# Designing a minibinder against a Vibrio acyl-CoA synthetase

The target is an acyl-CoA synthetase from Vibrio, or possibly one domain of it.

Target sequence: MKTFITIAAGLLTTFAVSAAQLETVHRDTMLTSDSFGTKSEALNAGFNMYESLNTASNRQLRSKLTTFADNVVGGISVESAQVRIEEVPVSRNKIEYRAVVDVDYNYKARRSND

Starting binder sequence: ESEEEELVRQYRQDLRNYLNQLKRRDISPRIRAKVNELLDAIKNVNSVELFRRLLRAFDKFERNKLPYSVLEEILDAVRAIIKAAQ

Folding the sequences together gives this model.
Amino acid sequence: MKTFITIAAGLLTTFAVSAAQLETVHRDTMLTSDSFGTKSEALNAGFNMYESLNTASNRQLRSKLTTFADNVVGGISVESAQVRIEEVPVSRNKIEYRAVVDVDYNYKARRSND
Amino acid sequence: ESEEEELVRQYRQDLRNYLNQLKRRDISPRIRAKVNELLDAIKNVNSVELFRRLLRAFDKFERNKLPYSVLEEILDAVRAIIKAAQ
């Protein structure tokens, strides 16, 4: 009597692409500029960053917005971006300013069980 | 540039982006120092799999909304993993 043990088939099914669900993943982050001596400089930097998000290619978005090594399908969609200014104390008598862009974004990913 | 080299560059940038955002939070000077040490250490990491492990650990920390005491444990473990890989 010959006994078959299908270990190789088990390994192959382990490597086969499962019907992993395509999920929408929502994330947020903060992008920051360098600091500047005036609010006007910080505002200009912040709105340049804002505009770059609106015109960015998928590759550019992938370089700025982390996906935490998700298996991303398609592109990243920016849901919202909002510019604000922070004060940066650099000494007792000197405040500089930087822009912060708060970004909400999403993408689709194939995820196995969390 | 190979696909592996491209992924290493992307994942290093992803982790750098995350760690810099983390430094903007209300974290202790001790934790901040560990974040800075990790930022320096990943300059020499060239393993796709190692970056995936690191990124997934921080993703779990964020998604599960874990306390900063756990963040410090993650930073310590991640540094040990990097040191062992050298």

All structures and outcomes here are unverified predictions, computed rather than measured.

## Round 1

Does Asp14Leu+Arg24Asn give the target a stronger partner than the template, our best binder so far? No, a far weaker one is predicted.

In the binder's first helix, Asp14 rests against target loop residue Thr66, while Arg24 lies on target Thr32 and forms a salt bridge with Glu86. The variant has no reliable placement. Losing either charged group could be responsible.

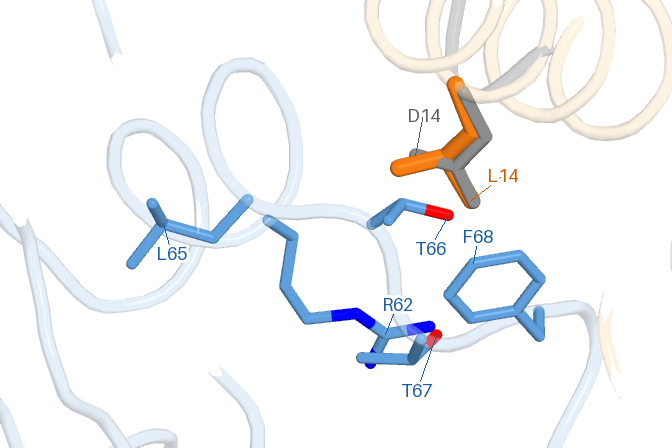
Asp14Leu overlaid on the earlier pose near target Thr66 and Thr67, with the old side chain gray, the new one orange and target residues blue. The close-ups each come from a single predicted structure, whose polar contacts are dashed; the discussion ignores those that don't recur across predictions.

## Round 2

Should we worry about Asp14Glu? Yes, binding is predicted to worsen.

Glu14 still touches target Thr66 and adds hydrogen bonds to it and to the Thr67 backbone. These contacts do not explain the loss, though the longer side chain may fit awkwardly against the loop.

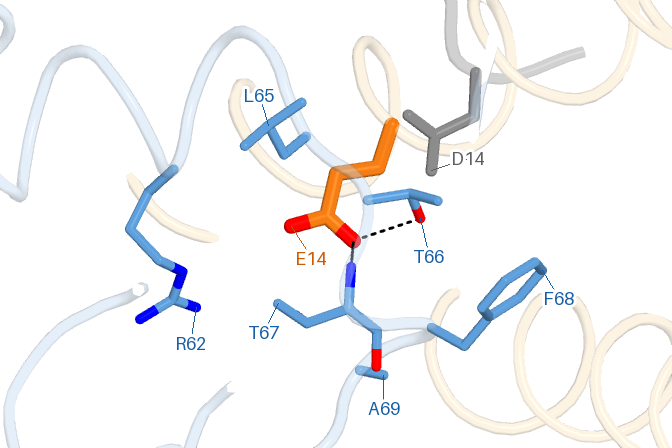
Asp14Glu beside target Thr66, Thr67 and Ala69.

## Round 3

Is Tyr11Leu+Asp59Met a gain or a loss for binding? Seemingly a large loss, as modelled.

Binder Tyr11 leans on target Ala69. Asp59, in the binder's third helix, touches target Phe68 and forms salt bridges with Arg27 and Arg111. The variant finds no convincing position. Methionine cannot pair with arginines, a plausible cause, but the lost aromatic ring may also matter.

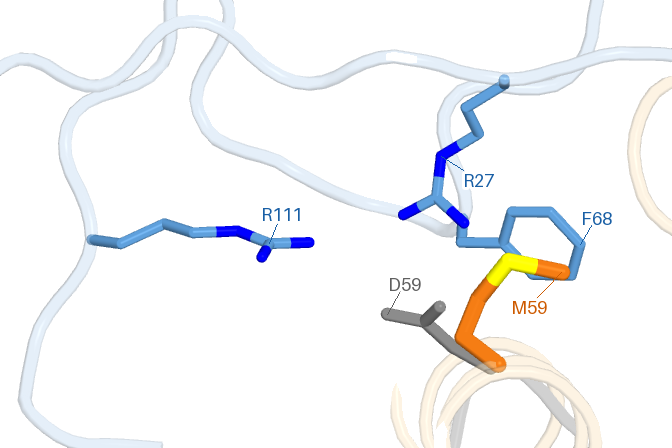
Asp59Met overlaid on the earlier pose near target Arg27, Phe68 and Arg111.

## Round 4

How does Gln21Ile+Arg63His change binding? It is predicted to erode it severely.

Binder Gln21 only grazes target strand residues Thr29 and Met30, and binder Arg63 sits near the like charge of target Arg111. Neither looks valuable, yet the variant cannot be placed reliably. The old contacts do not explain why.

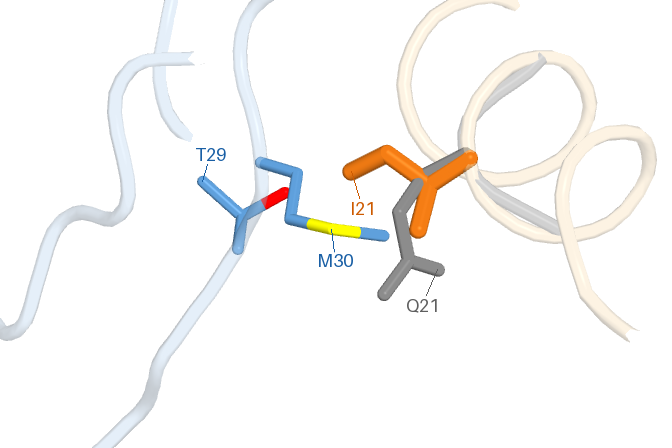
Gln21Ile overlaid on the earlier pose near target Thr29 and Met30.

## Round 5

Does Arg24Lys+Arg63Trp make a stronger partner? No, a much weaker one is expected.

No dependable complex emerges. Lysine keeps the charge of binder Arg24 but lacks its broad, flat tip, which may matter against target Thr32. Alternatively, tryptophan may be too bulky near target Arg111.

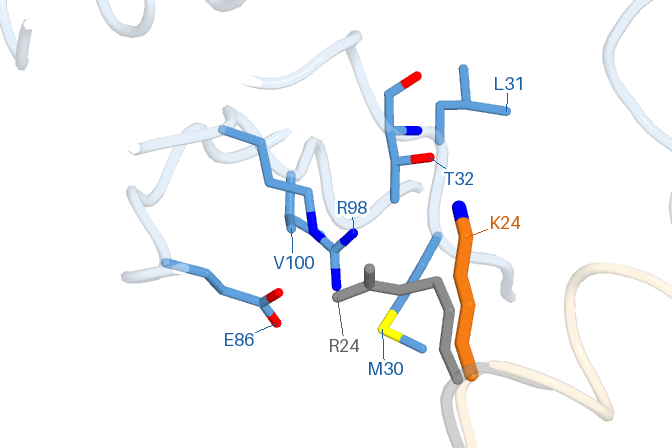
Arg24Lys overlaid on the earlier pose near target Thr32, Glu86 and Arg98.

## Round 6

Is Gln21Met cause for concern? No, it is predicted to enhance binding.

Where glutamine only brushed target Thr29 and Met30, methionine settles against both. Its flexible, nonpolar chain probably suits the threonine's methyl group and the target's own methionine. This variant becomes the template.

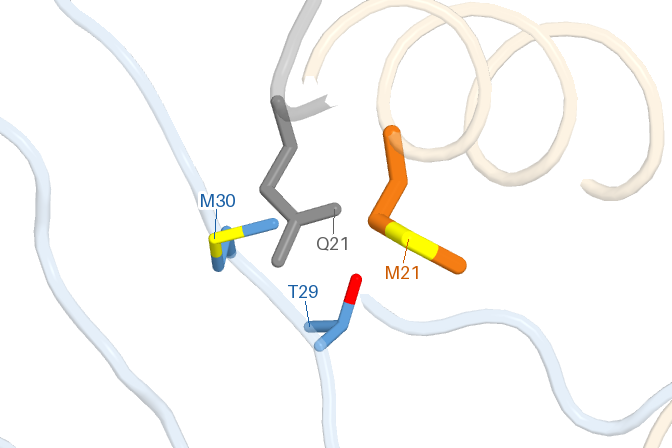
Gln21Met beside target Thr29 and Met30.

## Round 7

Does Tyr11Phe+Arg63Asp count as a gain or a loss? A loss, by prediction.

Binder Phe11 contacts target Ala69 as tyrosine did. Asp63 removes the like charge near target Arg111, but only skims Arg27 and forms no salt bridge. The contacts leave the decline unexplained, and either mutation could be responsible.

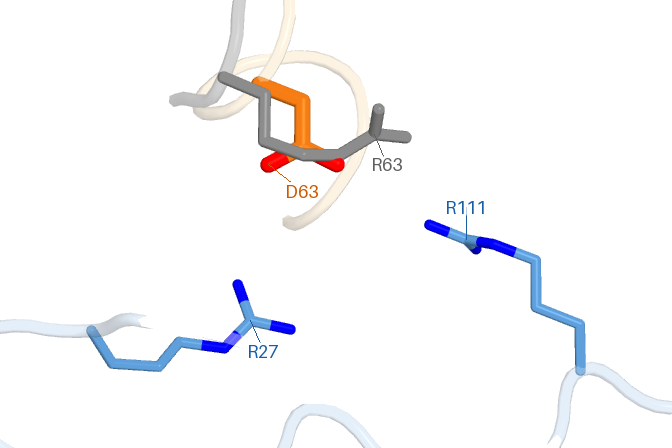
Arg63Asp near target Arg27 and Arg111.

## Round 8

What does Glu37Arg+Arg56Lys do to binding? It boosts predicted binding.

Binder position 37, in the second helix, makes no lasting target contact either way. In the third helix, Arg56 lay against target Phe15. Lys56 instead touches target Ala69, hydrogen-bonds to the backbone of Phe68 and Ala69, and forms a salt bridge with Asp70. The binder shifts, and its Gln10 loses a hydrogen bond to target Arg62.

The lysine's hold on the loop may explain the gain, although it is not tested alone. Both mutations enter the template.

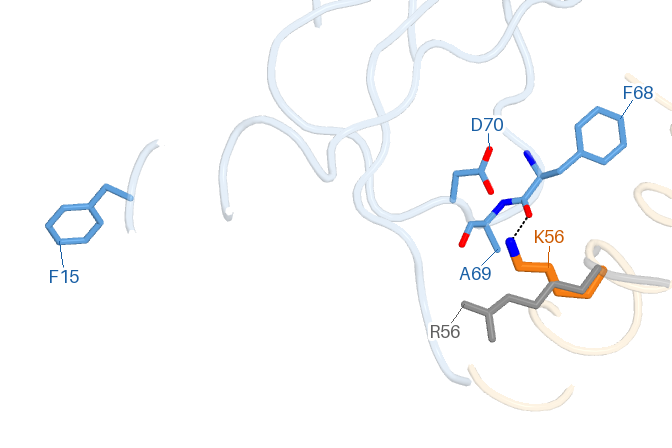
Arg56Lys among target Phe15, Phe68, Ala69 and Asp70.

## Round 9

Does Arg52Lys+Leu55Asn give the target a stronger partner? Yes, the model predicts a stronger one.

Local contacts change little: binder residue 52 still grazes target Ala69, and Asn55 sits against Phe68 and Ala69 as leucine did. However, the binder repositions. Its Gln10 and Gln13 gain hydrogen bonds to the backbone of target helix residues Arg62 and Ser63, while its Lys56 stops resting on Ala69.

The benefit may come from this reseating of the first helix. Both mutations join the template, with neither credited individually.

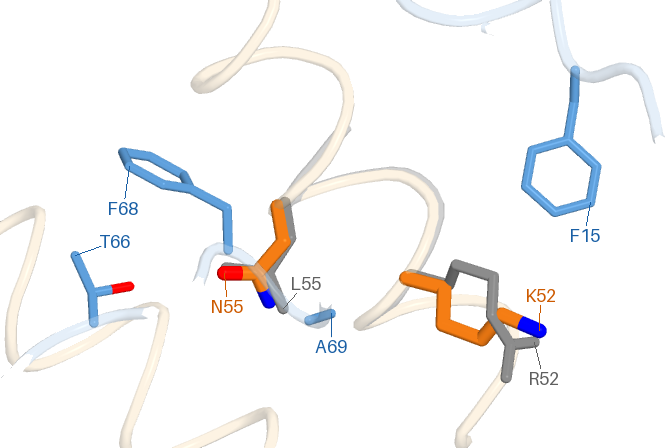
Leu55Asn and Arg52Lys near target Phe68 and Ala69, with the old binder overlaid on the new pose.

## Round 10

Should Asp14Glu+Asn55Leu worry us? Yes, predicted binding falls sharply.

Binder Asp14 now nestles against target Thr66 and Thr67, hydrogen-bonding to both and to the Ala69 backbone. Asn55 touches the same loop. The variant has no trustworthy placement. Glu14 is a suspect because it does worse on its own in round 2, whereas Leu55 is tolerated in earlier templates.

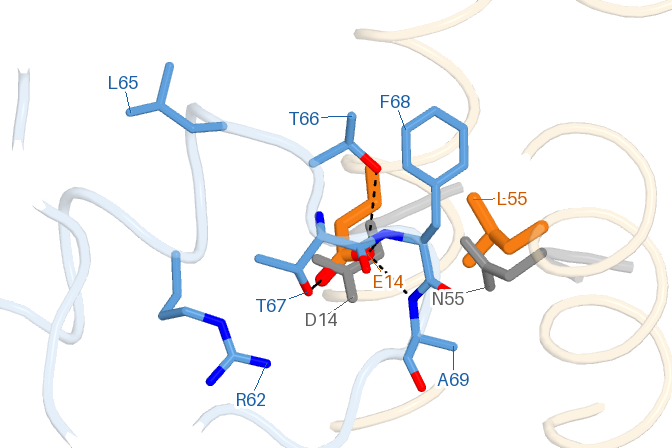
Asp14Glu and Asn55Leu beside target Thr66, Thr67, Phe68 and Ala69.

## Round 11

Is Met21Gln+Glu72Asp a gain or a loss? Apparently a heavy loss in modelled binding.

Binder residue 21 leaves target Thr29 and Met30 to touch Leu31 and hydrogen-bond to the Thr32 backbone. Position 72, in the binder's fourth helix, has no stable contact in either form. The binder moves, its Arg24 gaining a salt bridge with target Asp34 and its Gln10 releasing target Arg62. The new polar contacts seem a poor trade for methionine's packing.

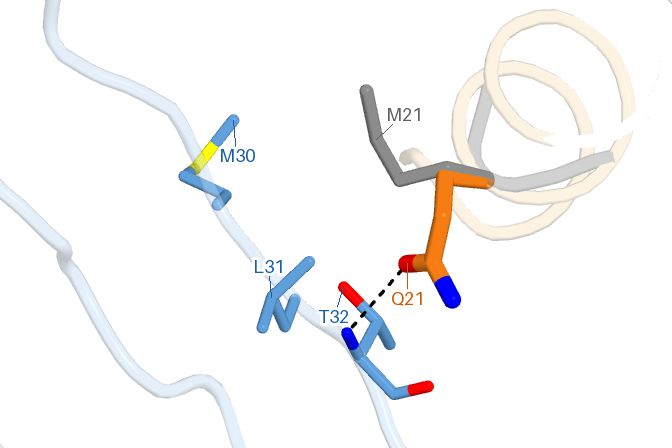
Met21Gln near target Met30, Leu31 and Thr32, with the old binder overlaid on the new pose.

## Round 12

How does Arg24Lys+Lys60Val affect binding? It is expected to weaken it greatly.

Binder Arg24 lies across target Met30, Thr32 and Arg98, and binder Lys60 reaches target helix residue Leu11. Neither replacement holds a contact, perhaps because both have less reach. The binder shifts, and its Gln10 loses the hydrogen bond to target Arg62.

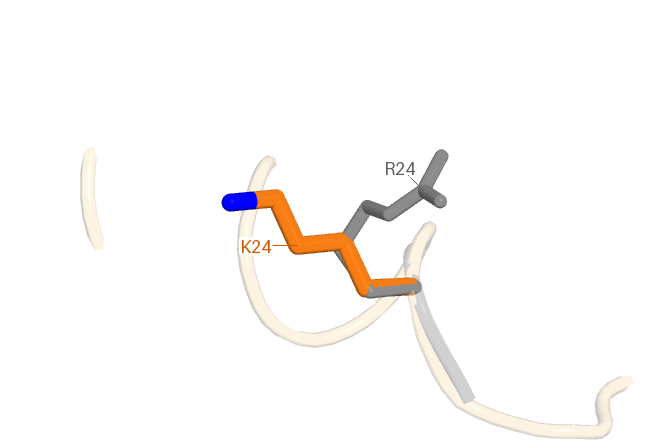
Arg24Lys with the old binder overlaid on the new pose and no target residue close enough to draw.

## Round 13

Does Arg24Lys+Asn55Leu make a stronger partner? No, a far weaker one is computed.

Binder Lys24 keeps target Thr32 but no longer packs against Met30 or Arg98, although it stays near the latter's positive charge. Leu55 retains contact with target Phe68 and Ala69. The binder moves, and its Gln10 and Gln13 lose their backbone bonds to target Arg62 and Ser63. Either mutation could have unseated it.

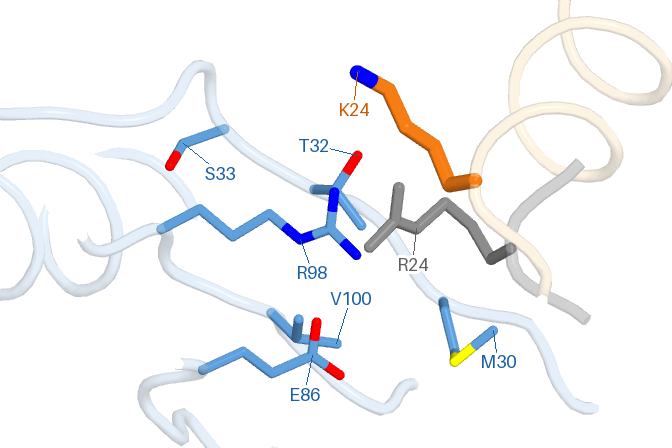
Arg24Lys near target Met30, Thr32 and Arg98.

## Round 14

Is there reason to worry about Arg53Trp+Asp59Met? Yes, binding is predicted to deteriorate badly.

Binder Arg53 hardly reaches target Leu12, whereas Asp59 pairs with target Arg27 and Arg111. As in round 3, a variant carrying Met59 cannot be positioned reliably. This points toward the lost salt bridges, though the mutation has a companion both times.

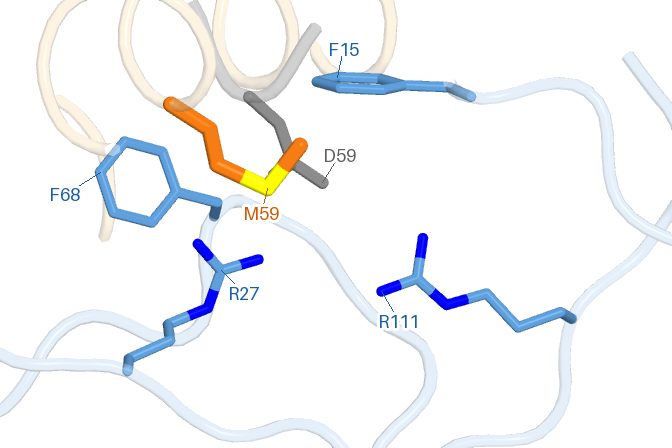
Asp59Met near target Arg27, Phe68 and Arg111.

## Round 15

Is Asp14Glu+Arg24Lys a gain or a loss? Seemingly a substantial loss in predicted binding.

Binder Glu14 gains a salt bridge with target Arg62 and keeps hydrogen bonds to Thr67 and Ala69, but stops packing on Thr66 and Thr67. Lys24 touches target Thr32 and bonds to Arg98 through its backbone, but leaves Met30. The binder shifts, and its Gln10 and Gln13 lose their bonds to the target helix. Keeping both charges appears insufficient when the shapes change.

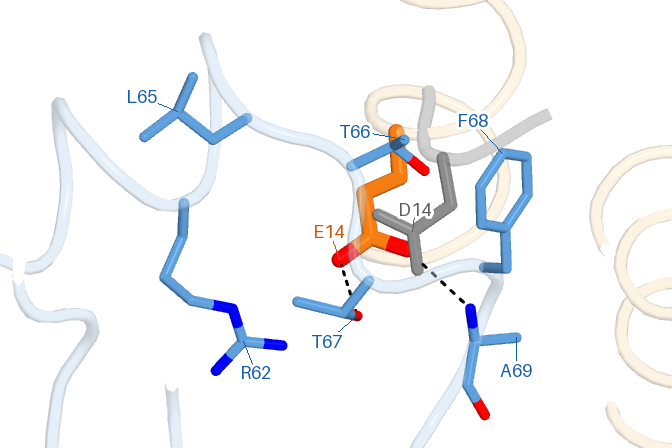
Asp14Glu beside target Arg62, Thr66, Thr67 and Ala69.

## Round 16

What does Met21Gln+Ala57Met do to binding? It erodes modelled binding markedly.

Binder Gln21 again trades target Thr29 and Met30 for Leu31 and the Thr32 backbone. Met57 loses alanine's contact with target Leu12, and the displaced binder gives up its bonds to target Arg62 and Ser63. The result fits the preference for Met21 in round 6, though position 57 may contribute.

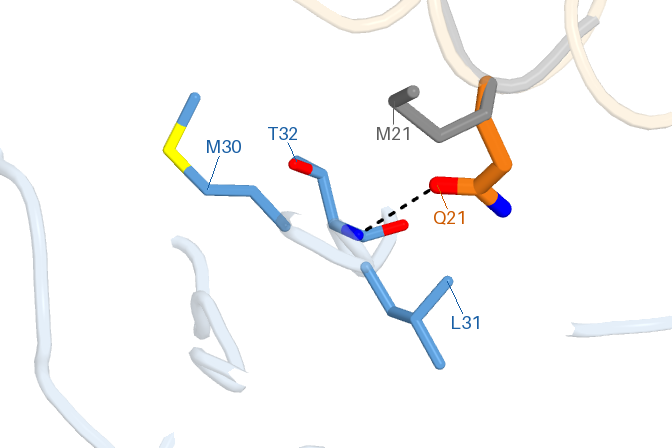
Met21Gln near target Met30, Leu31 and Thr32, with the old binder overlaid on the new pose.

## Round 17

Does Asn55Asp give the target a stronger partner? No, a much weaker one is predicted.

Binder Asn55 rests on target Phe68 and Ala69, and the nearly identical shape of aspartate yields no credible complex. Since neutral leucine and asparagine can both occupy this site, the likely problem is burying a negative charge against nonpolar residues.

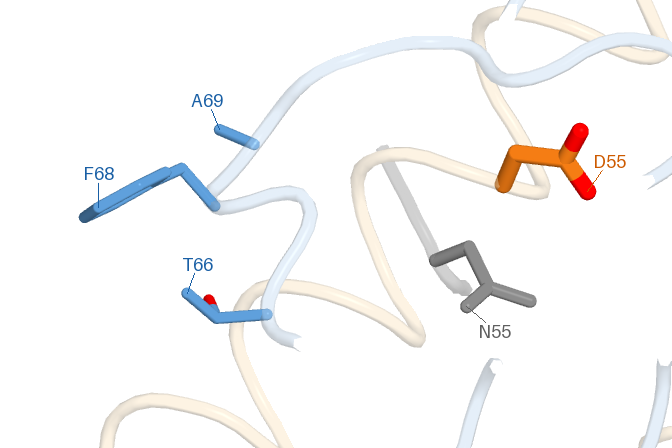
Asn55Asp near target Thr66, Phe68 and Ala69.

## Round 18

Need we worry about Glu49Leu+Ala57Val? No, it seems to leave predicted binding about the same.

Binder position 49 makes no persistent target contact before or after. Val57 loses alanine's contact with target Leu12 at no apparent cost, suggesting that this contact is minor. The template stays unchanged.

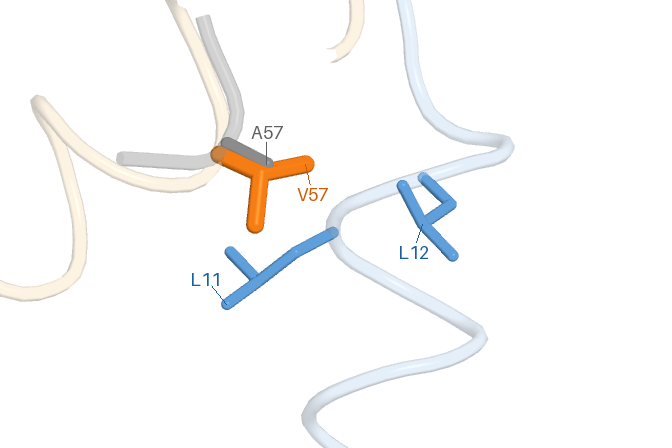
Ala57Val near target Leu11 and Leu12.

## Round 19

Does Asp14Glu+Glu73Tyr count as a gain or a loss? A large loss, according to the model.

Binder Glu14 keeps its hold on target Thr66 and Thr67 and adds a salt bridge with Arg62 and a hydrogen bond to the Phe68 backbone. Tyr73 loses glutamate's faint contact with target Ala8. Meanwhile, binder Gln10 and Gln13 lose their bonds to target Arg62 and Ser63. The longer acid may gain local contacts at its neighbors' expense.

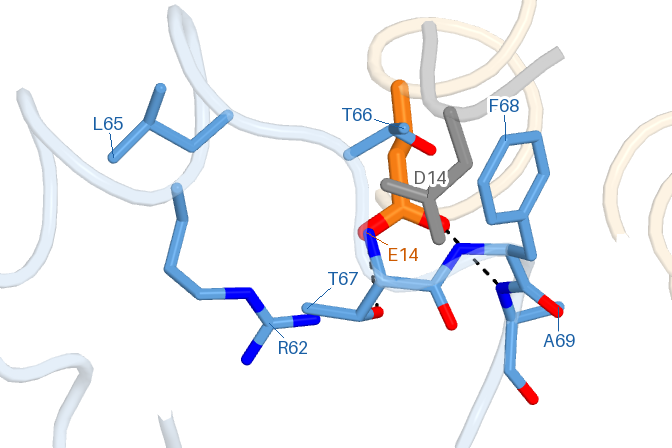
Asp14Glu beside target Arg62 and the loop from Leu65 to Ala69.

## What the predictions favor

The best design is the template from round 9, carrying Gln21Met+Glu37Arg+Arg52Lys+Leu55Asn+Arg56Lys. It has a confidently modelled interface and is predicted to bind far better than the starting design.

Final binder sequence: ESEEEELVRQYRQDLRNYLNMLKRRDISPRIRAKVNRLLDAIKNVNSVELFKRLNKAFDKFERNKLPYSVLEEILDAVRAIIKAAQ

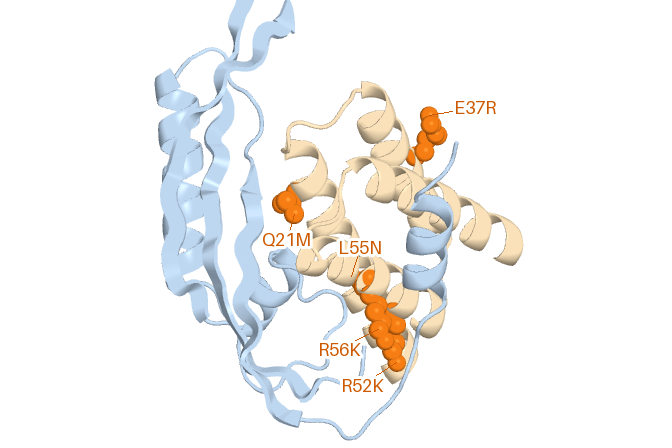
The final complex, with the target pale blue, the binder pale orange and side chains that differ from the start shown as orange spheres.

At the target's Thr66 to Ala69 loop, the predictions favor a short acid at binder position 14 and an uncharged residue at 55, with Asn55 arriving together with Lys52. Binder Tyr11 and Tyr18 add aromatic packing on target Ala69 and Phe68. Nearby, the amides of binder Gln10, Gln13 and Asn17 bond to the target backbone from Arg62 to Lys64, and weaker variants often lose the Gln10 and Gln13 bonds.

Along the target's strands, the predictions favor flexible, nonpolar methionine at binder position 21, arginine at 24 and an acid at 59 facing target Arg27 and Arg111. The evidence for 24 and 59 comes from paired mutations only. Binder Lys60, Ile74 and Ile81 supply nonpolar contact with the target helix bearing Ala8, Leu11 and Leu12.

The models argue against lengthening binder Asp14, returning Met21 to glutamine or putting an acid at 55, and less directly against replacing Arg24, Asp59 or Arg63. Extra hydrogen bonds and salt bridges do not guarantee better predicted binding, especially when the binder's first helix loses its other contacts.